# Fitting a Nanobody to a Mixed-Charge Patch on the Ribonuclease P Protein

The target was the protein component of bacterial ribonuclease P, from Pseudomonadota, which works with an RNA partner to trim precursor tRNAs. The binder was a nanobody, a single antibody domain that reaches its target mainly through three loops, CDR1, CDR2 and CDR3. The chemical problem was that the chosen site offered no uniform surface. Greasy side chains, basic side chains and acidic side chains lay close together, so a residue that suited one spot could clash with its neighbor.

Target sequence: MAVRVRRLMVRSDFLKVKLGRRASTQSFVVQYLDVEAEDGLAVGFTASTKGVGNAVARNRARRRLKAVFDEVCRLNPDAAGQGKWLVLVAKAPILEIDYKYLVKDMRKALTEAGITC

Starting nanobody: QVQLQESGGGLVQAGGSLRLSCAASGTIYIITVMGWYRQAPGKERELVASIDSGGKADYADSVKGRFTISRDNAKNTVYLQMNSLKPEDTAVYYCAVVAEPRGRRGSLYLYWGQGTQVTVSS

The two are predicted to dock like this:
Amino acid sequence: MAVRVRRLMVRSDFLKVKLGRRASTQSFVVQYLDVEAEDGLAVGFTASTKGVGNAVARNRARRRLKAVFDEVCRLNPDAAGQGKWLVLVAKAPILEIDYKYLVKDMRKALTEAGITC
Amino acid sequence: QVQLQESGGGLVQAGGSLRLSCAASGTIYIITVMGWYRQAPGKERELVASIDSGGKADYADSVKGRFTISRDNAKNTVYLQMNSLKPEDTAVYYCAVVAEPRGRRGSLYLYWGQGTQVTVSS
């Protein structure tokens, strides 16, 4: 059966991942937590008013993060079996950074977090 | 289900040291990460340090170089060695643990200790 990357959606799950490790880029942070491989890969996306701005800006930030994560990792069928919980936290530069640099930064940050994509 | 017992807080002069401990006990589970938060009066609770099961640690910038986190996986115990203490380190320190019940997919639980007071006098 196909294993899928799960979504983390609730604040309590984000708090759990916050206790874990982090990998930072100029436009986002990857917070990550090792779990058993059977639990698979889960990812959440967040943007705050303080860090990013108003609702339009936050929605755009989350959309850009999700798009680049999908391209770099989620669409690889082997990614979902890795035991990690991730939270991707937007920083303001994500609103203006060129997409090609987002892709490069995402590959580097996920590699630092020990994720094979 | 998981119970956390903290110890090692107290009163110390600036420049001094304290070592906090937190032992986790309870139901069958895997402890994924252990760490310490602190909360000073009138401030938000902040993450101080965390350590994963492989011994890799992260620290808040305000404590880097002064605090060391470690864990004993056999005892499910986490330690925080606090050196070169400053009055601004005064807070209630809370042990925090993320645990994964054995045999239950997608379930992680966050547990908190009751807190131990650390007071650093100038």

Residues are numbered straight along each chain as shown, not by an antibody scheme. Everything said here about shape or binding was computed by a structure prediction model; no experiment has tested any of it.

On the target, L19 and L33 formed a greasy center. The basic residues K16, K18, R21 and R22 lay around it, as did the acidic D34, E36, E38 and D39. In the modelled starting complex, the nanobody's V33 and S50 met the target's L19, its D58 formed a salt bridge with the target's R21, and its CDR3 ran past the target's K16, W85 and acidic residues. One CDR3 residue, E100, sat near the target's E36 and D39, like charge facing like. This starting design was the first incumbent, and each mutant was compared with the incumbent of its time.

## V33T and D58Y

This mutant changed V33 in CDR1 to threonine and D58 in CDR2 to tyrosine. It was predicted to bind far more weakly, so the starting design remained the incumbent. V33 had rested against the target's L19 and L33, while D58 had paired with the target's R21. The model no longer placed either new residue reliably. Tyrosine is much larger than aspartate and may have fitted poorly beside R21, but the two substitutions were not separated.

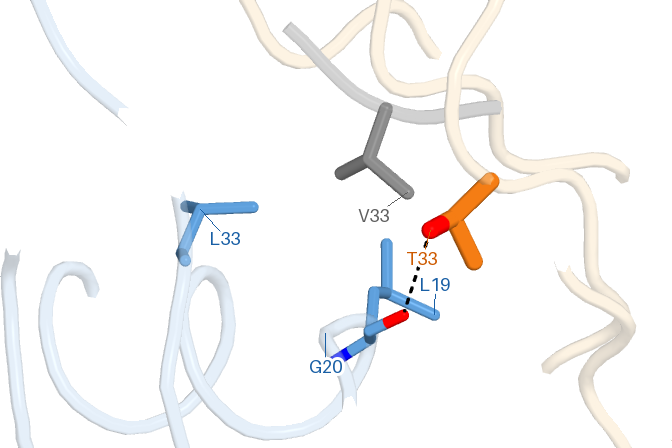
V33T beside the target's L19, G20 and L33, with the old side chain in gray, the new one in orange and the target's residues in blue. Each close-up shows one of several predicted models, with close polar atoms joined by dashes; the description keeps to bonds found in a majority of the models.

## S50G and Y109W

Here S50 in CDR2 became glycine and Y109 in CDR3 became tryptophan. The mutant scored far below the incumbent in the prediction and was set aside. S50's side chain had hydrogen-bonded to the backbone of the target's L19 and lain against that residue; Y109 had only grazed the target's K16. Neither replacement had a dependable position. Glycine has no side chain with which to remake the serine's bond, a plausible part of the loss, though tryptophan's share is unknown.

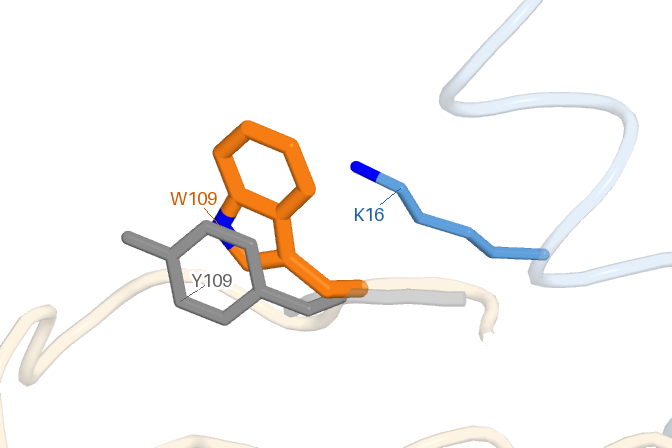
Y109W near the target's K16, with the mutant laid onto the earlier design's pose.

## K56S, A57P, R105P and L108D

Four substitutions came together: K56S and A57P in CDR2, R105P and L108D in CDR3. The model expected them to hurt binding badly, and the incumbent stood. K56 had lain along the target's R21 despite their like charges, with A57 just touching the same residue. R105's side chain had bonded to the backbone of the target's E38. L108 had rested on the target's V35 and W85 while its own backbone bonded to K16. None of these contacts could be trusted in the mutant. Proline stiffens a chain, so two of them may have disturbed the loops, but no single substitution can be blamed.

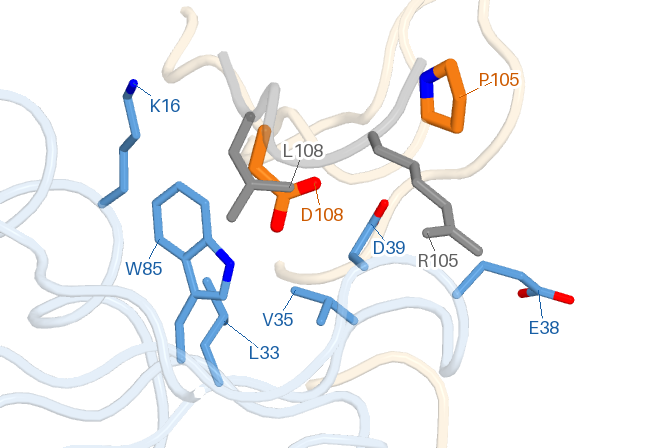
L108D and R105P near the target's K16, L33, V35, E38, D39 and W85, with the mutant laid onto the earlier design's pose.

## D52I, A57R, V97H and L108E

This mutant carried D52I and A57R in CDR2 with V97H and L108E in CDR3. It came out far behind in the prediction, leaving the starting design in place. D52 had sat near the target's D34, an unfavorable pairing of like charges, yet removing it within this group brought no predicted rescue. A57 and V97 had made only light contact, with the target's R21 and L19 respectively, and L108 had held its place by K16, V35 and W85. The new interface was not predicted with any certainty. Arginine at 57 would have brought positive charge toward R21, one possible cause among four changes.

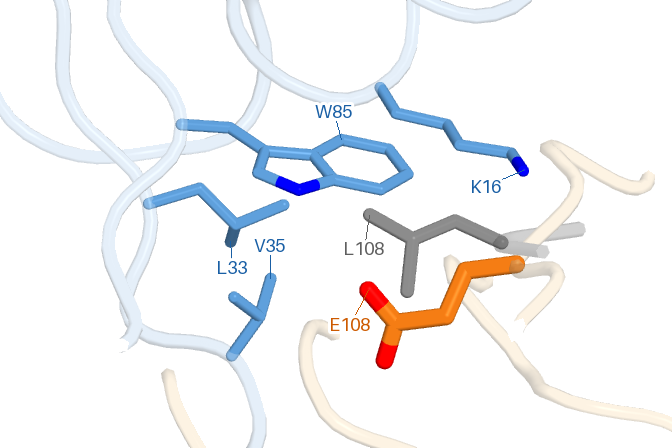
L108E near the target's K16, L33, V35 and W85.

## L108H

A single substitution put histidine at position 108 in CDR3. It was predicted to bind about as well as the incumbent, neither gaining nor losing clearly, and was not carried forward. H108 kept the backbone hydrogen bond to the target's K16 and the contacts with V35 and W85, and added a bond to D39. Elsewhere, I30 lost its contact with the target's E36, and D58 moved its salt bridge from R21 to R22. The new bond may have been offset by these shifts.

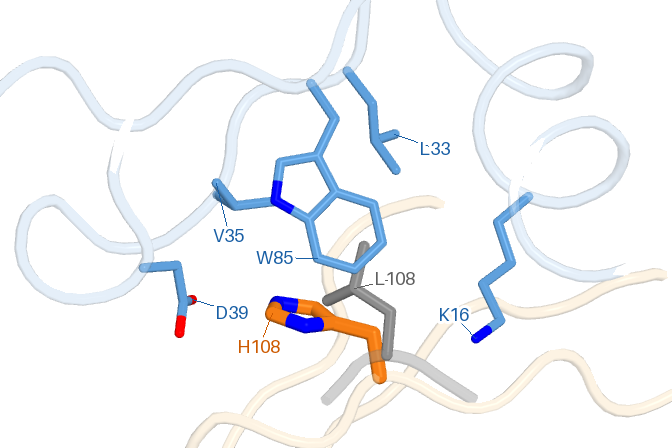
L108H near the target's K16, L33, V35, D39 and W85.

## T32D and R105P

This pair placed aspartate at 32 in CDR1 and proline at 105 in CDR3. Predicted binding was far weaker, and the starting design was kept. T32 had touched the target's L33, and R105's side chain had bonded to the backbone of E38. Afterward neither position could be modelled securely against the target. Aspartate would have brought a negative charge close to the target's D34, which may have been unwelcome, but the proline changed at the same time.

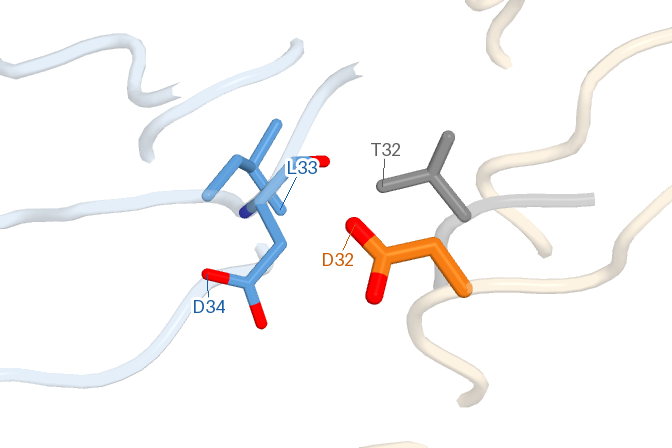
T32D near the target's L33 and D34.

## T32N and D58I

Asparagine replaced T32 in CDR1, and isoleucine replaced D58 in CDR2. The model ranked this mutant above the starting design, and it became the new incumbent, carrying both substitutions forward. N32's side chain now hydrogen-bonded to the backbone of the target's D34, where T32 had only leaned on L33. I58 gave up the salt bridge with R21 but lay against both R21 and R22. Nearby, Y37 gained contact with the target's L15, while R105 lost its contact with E38. Asparagine's polar, uncharged side chain suits a bond to exposed backbone, a likely contributor, but the pair was never split.

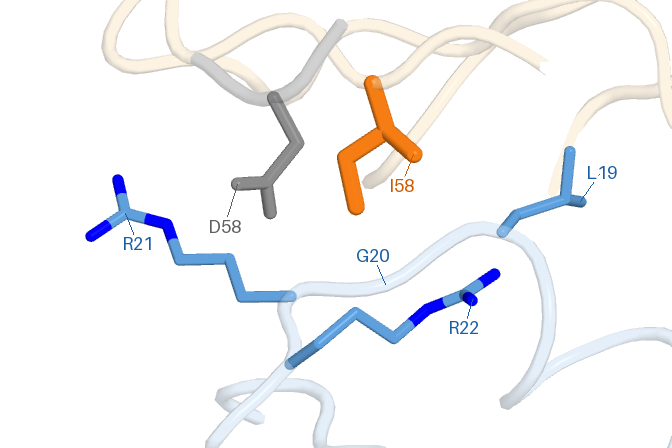
D58I near the target's L19, G20, R21 and R22.

## N32Y, S50T, K56E and L108S

Starting from the new incumbent, this mutant combined N32Y in CDR1, S50T and K56E in CDR2, and L108S in CDR3. It was predicted to be far worse, so the incumbent with N32 and I58 was retained. The old side chains had bonded to the backbone of the target's D34 (N32) and L19 (S50), lain along R21 (K56) and rested on V35 and W85 (L108). The model gave no reliable arrangement for their replacements. Even K56E, which offered the target's R21 an opposite charge, came with no predicted benefit in this company. Tyrosine's bulk at 32 is one suspect, but nothing isolates it.

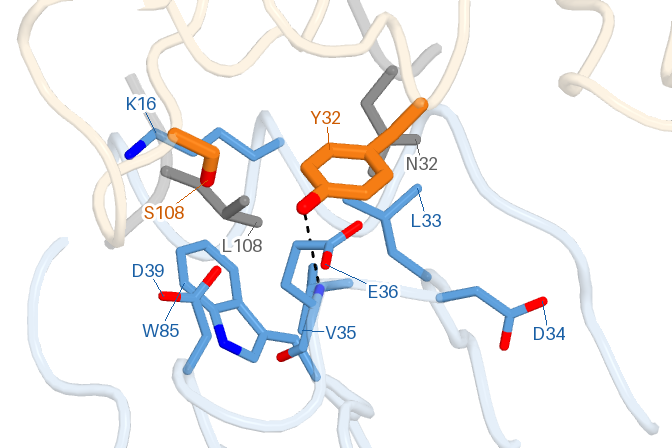
N32Y and L108S near the target's K16, L33, D34, V35, E36, D39 and W85.

## E100Y

One substitution exchanged E100 in CDR3 for tyrosine. It was predicted to strengthen binding, and the mutant became the incumbent. E100 had used its side chain to bond to the backbone of the target's E36 and A37, among acidic neighbors. Y100 kept a bond to E36's backbone, lay against E36 and D39, and added a hydrogen bond to D39. The likely reason is charge: tyrosine can touch and hydrogen-bond in an acidic pocket without adding another negative group. Because it was the only change, the predicted gain belongs to this substitution.

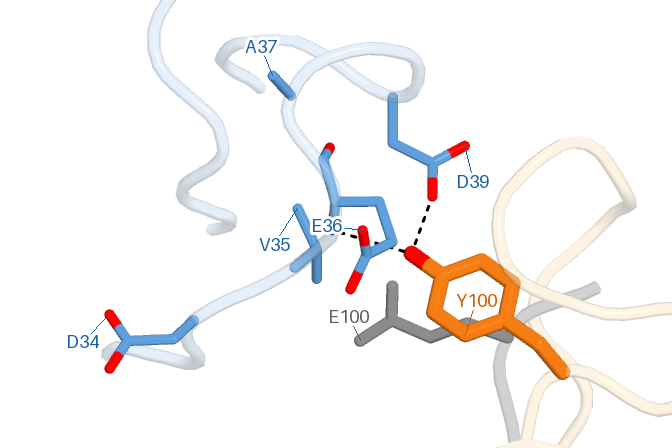
E100Y near the target's D34, V35, E36, A37 and D39.

## Y100E and R105P

This mutant returned position 100 to glutamate and placed proline at 105. It fell far below the incumbent in the prediction, and Y100 and R105 stayed. E100 now sat near the target's D39 with like charge, without the tyrosine's bonds. R105 had no lasting contact with the target in this incumbent, so the proline removed none there. Renewed repulsion at 100 probably contributed, but the proline may also have strained the loop.

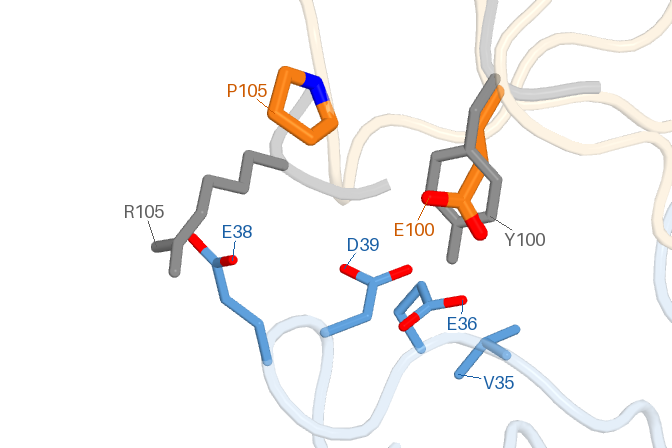
Y100E and R105P near the target's V35, E36, E38 and D39.

## G35T, I58V, A96T and L110G

The four substitutions were G35T in CDR1, I58V in CDR2, and A96T and L110G in CDR3. Together they were predicted to weaken binding greatly, and the incumbent was unchanged. G35 and A96 had sat lightly against the target's L19, I58 had covered R21, and L110 had rested on L15 and K16. The mutant's contacts could not be assigned with confidence. Glycine at 110 removes a whole greasy side chain, which may have cost contact, though the blame cannot be divided.

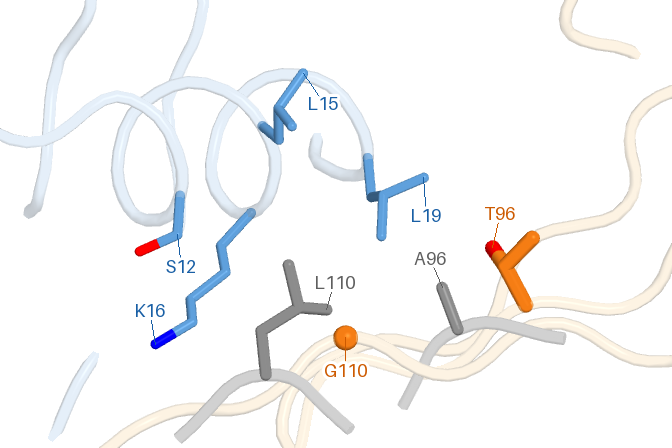
L110G and A96T near the target's S12, L15, K16 and L19.

## L108D

Aspartate alone was tried at position 108. The prediction put it level with the incumbent, so L108 was retained. L108 had rested on the target's W85, and D108 did not. The backbone hydrogen bond to the target's K16 survived, however, and the neighboring S107 took up contact with W85 and a backbone bond to D39. That compensation may explain the even result. It also shows that aspartate here was not enough by itself to account for the earlier four-part failure.

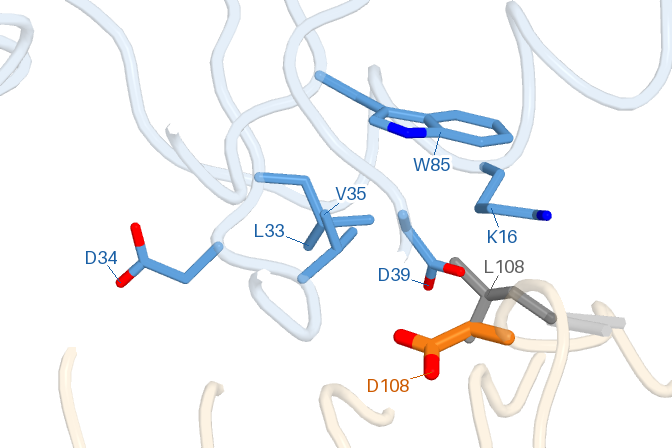
L108D near the target's K16, L33, D34, V35, D39 and W85.

## V33I and V98I

Both substitutions lengthened a greasy side chain slightly: V33I in CDR1 and V98I in CDR3. The mutant was nonetheless predicted to be far worse, and both valines were kept. I33 still touched the target's L19 and L33, and I98 added those two residues to its contact with K16. Only N32's contact with L33 disappeared. The contacts do not explain so large a predicted loss, and the pair does not show which isoleucine mattered.

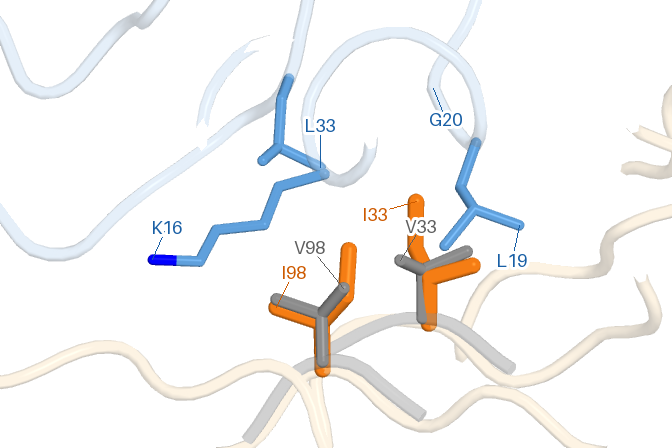
V98I and V33I near the target's K16, L19, G20 and L33.

## Y100N, R104N, Y109D and L110E

All four substitutions fell in CDR3: Y100N, R104N, Y109D and L110E. The prediction placed the mutant far behind, and the incumbent held. Y100 had bonded to the target's E36 and D39, L110 had covered L15 and K16, and R104 and Y109 had made only slight contact. The model could not settle the altered loop on the target. Asparagine lacks tyrosine's aromatic ring and would cover less of the surface at 100, but three other changes accompanied it.

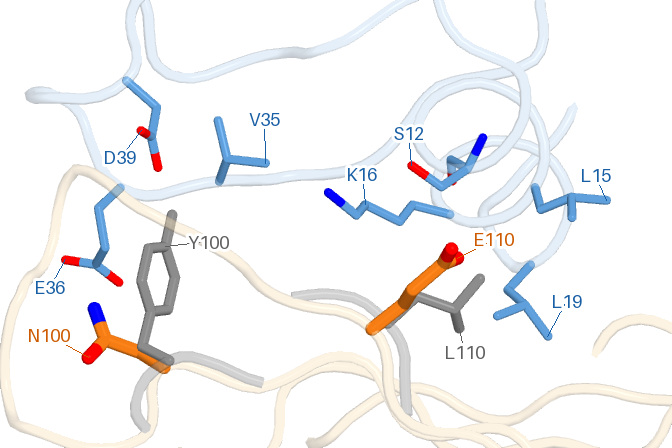
Y100N and L110E near the target's S12, L15, K16, L19, V35, E36 and D39, with the mutant laid onto the earlier design's pose.

## N32V, I58W, V98Q and L108Q

This mutant spread its substitutions over all three loops: N32V, I58W, V98Q and L108Q. It was expected to bind far less well, and none was adopted. N32 had bonded to the backbone of the target's D34, I58 had lain on R21, V98 on K16 and L108 on W85. No trustworthy contacts replaced them. Valine cannot make asparagine's side-chain hydrogen bond, which may have mattered, though the other three changes leave that unproven.

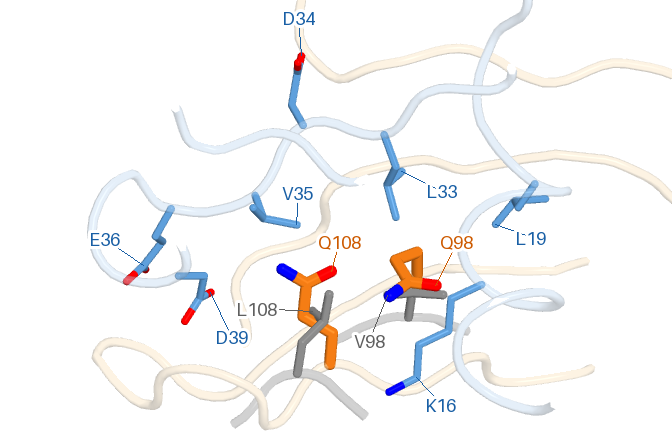
L108Q and V98Q near the target's K16, L19, L33, D34, V35, E36 and D39.

## Y100A

Alanine alone replaced Y100. Binding was predicted to be weaker, plainly rather than drastically, so the tyrosine stayed. A100 had no lasting contact with the target: the hydrogen bonds to E36's backbone and to D39 were gone, along with the ring's contact with both residues. L108 regained the target's V35, but that did not make up the difference. The loss probably reflects alanine's small side chain, which has neither ring nor hydroxyl.

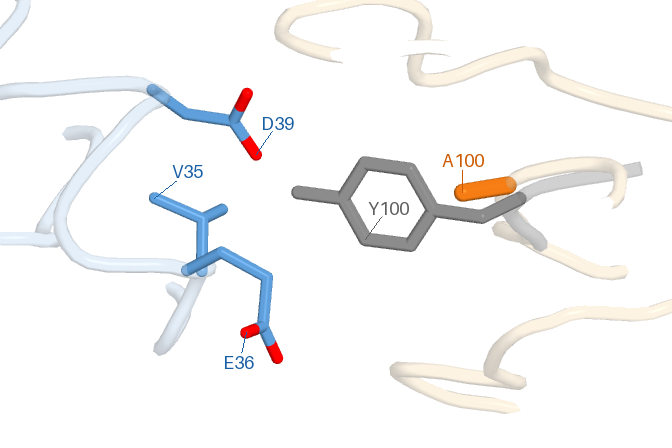
Y100A near the target's V35, E36 and D39.

## I30V, V33T, I58E and S107R

This mutant combined I30V and V33T in CDR1, I58E in CDR2 and S107R in CDR3. It came out ahead in the prediction and became the incumbent, with all four substitutions carried forward. T33 still touched the target's L19 and L33, and its side chain now bonded to L19's backbone. E58 formed salt bridges with R21 and R22 and bonded to R22's backbone, where I58 had only lain against R21. V30 touched E36 faintly, and R107 sat near K16, a pairing of like charges. Opposite charge at 58 is the most plausible source of the gain, but it was not tested alone.

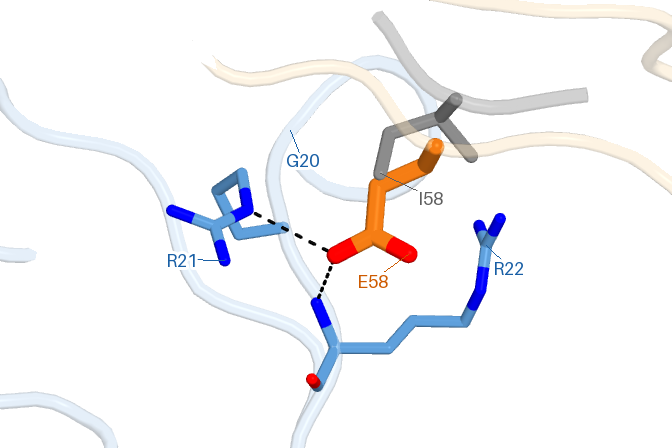
I58E near the target's G20, R21 and R22.

## T33W and S50A

Tryptophan replaced T33 in CDR1, and alanine replaced S50 in CDR2. The mutant was predicted to bind far worse, and the incumbent remained. T33 had bonded to the backbone of the target's L19, and S50 to the backbones of L19 and G20. The replacements found no secure place in the model. Alanine cannot make serine's side-chain hydrogen bonds, a likely cost, while the effect of the much bulkier tryptophan was not separated.

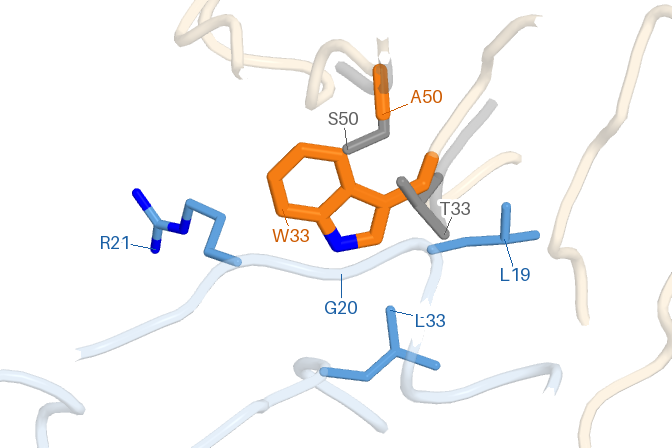
T33W and S50A near the target's L19, G20, R21 and L33.

## L108R

Arginine was placed alone at position 108. It scored far below the incumbent in the prediction, so leucine was kept. L108 had rested on the target's K16 and W85 while its backbone bonded to K16; R108 had no contacts the model could support. Arginine's positive charge near K16 is a probable reason, and it fits the even results for histidine and aspartate at the same position.

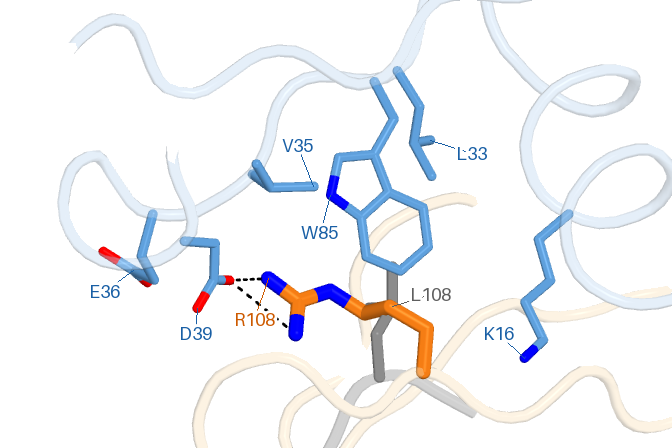
L108R near the target's K16, L33, V35, E36, D39 and W85.

## The best design

The overall best was the mutant that brought in V30, T33, E58 and R107, on top of N32 and Y100. It was predicted to bind far better than the starting design.

Final nanobody: QVQLQESGGGLVQAGGSLRLSCAASGTIYVINTMGWYRQAPGKERELVASIDSGGKAEYADSVKGRFTISRDNAKNTVYLQMNSLKPEDTAVYYCAVVAYPRGRRGRLYLYWGQGTQVTVSS

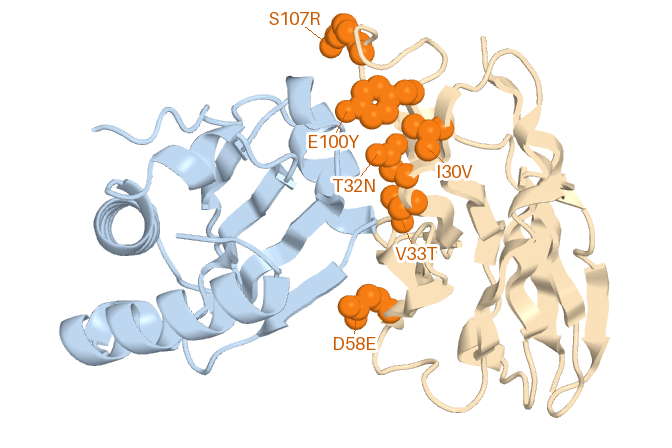
The whole final complex, with the target in pale blue, the nanobody in pale orange and the side chains that differ from the start as orange spheres.

## What this target wants from a binder

The clearest lesson concerns position 100, beside the target's E36 and D39. The predictions favored an uncharged aromatic residue that can hydrogen-bond: tyrosine beat glutamate and alanine in single substitutions. Negative charge or a small side chain is best avoided there.

Position 58 faces the target's R21 and R22. Glutamate, with its opposite charge, appeared in the best design, and isoleucine also came with a gain. Tyrosine, tryptophan and valine appeared only in losing combinations, so large rings look risky without being ruled out.

Around the target's L19, L33 and D34, the favored design used compact polar side chains that reach exposed backbone: N32, T33 and S50. Alternatives at 50 all failed in company, as did the bulky ones tried at 32 and 33, which advises caution rather than proving a rule. T33 itself appeared in both a losing and a winning group, so its value depends on context or partners.

Position 108 was forgiving of histidine and aspartate but not of arginine, so positive charge near the target's K16 is the thing to avoid. The greasy V98 and L110 also lay against K16 in the final model, and their replacements appeared only in losing groups. Proline at 105 did too, in every combination that included it, and is better left out until tested alone.

Taken together, the predictions favor opposite charge toward the arginines, a neutral aromatic toward the acids, and small hydrogen-bonding side chains near the greasy center.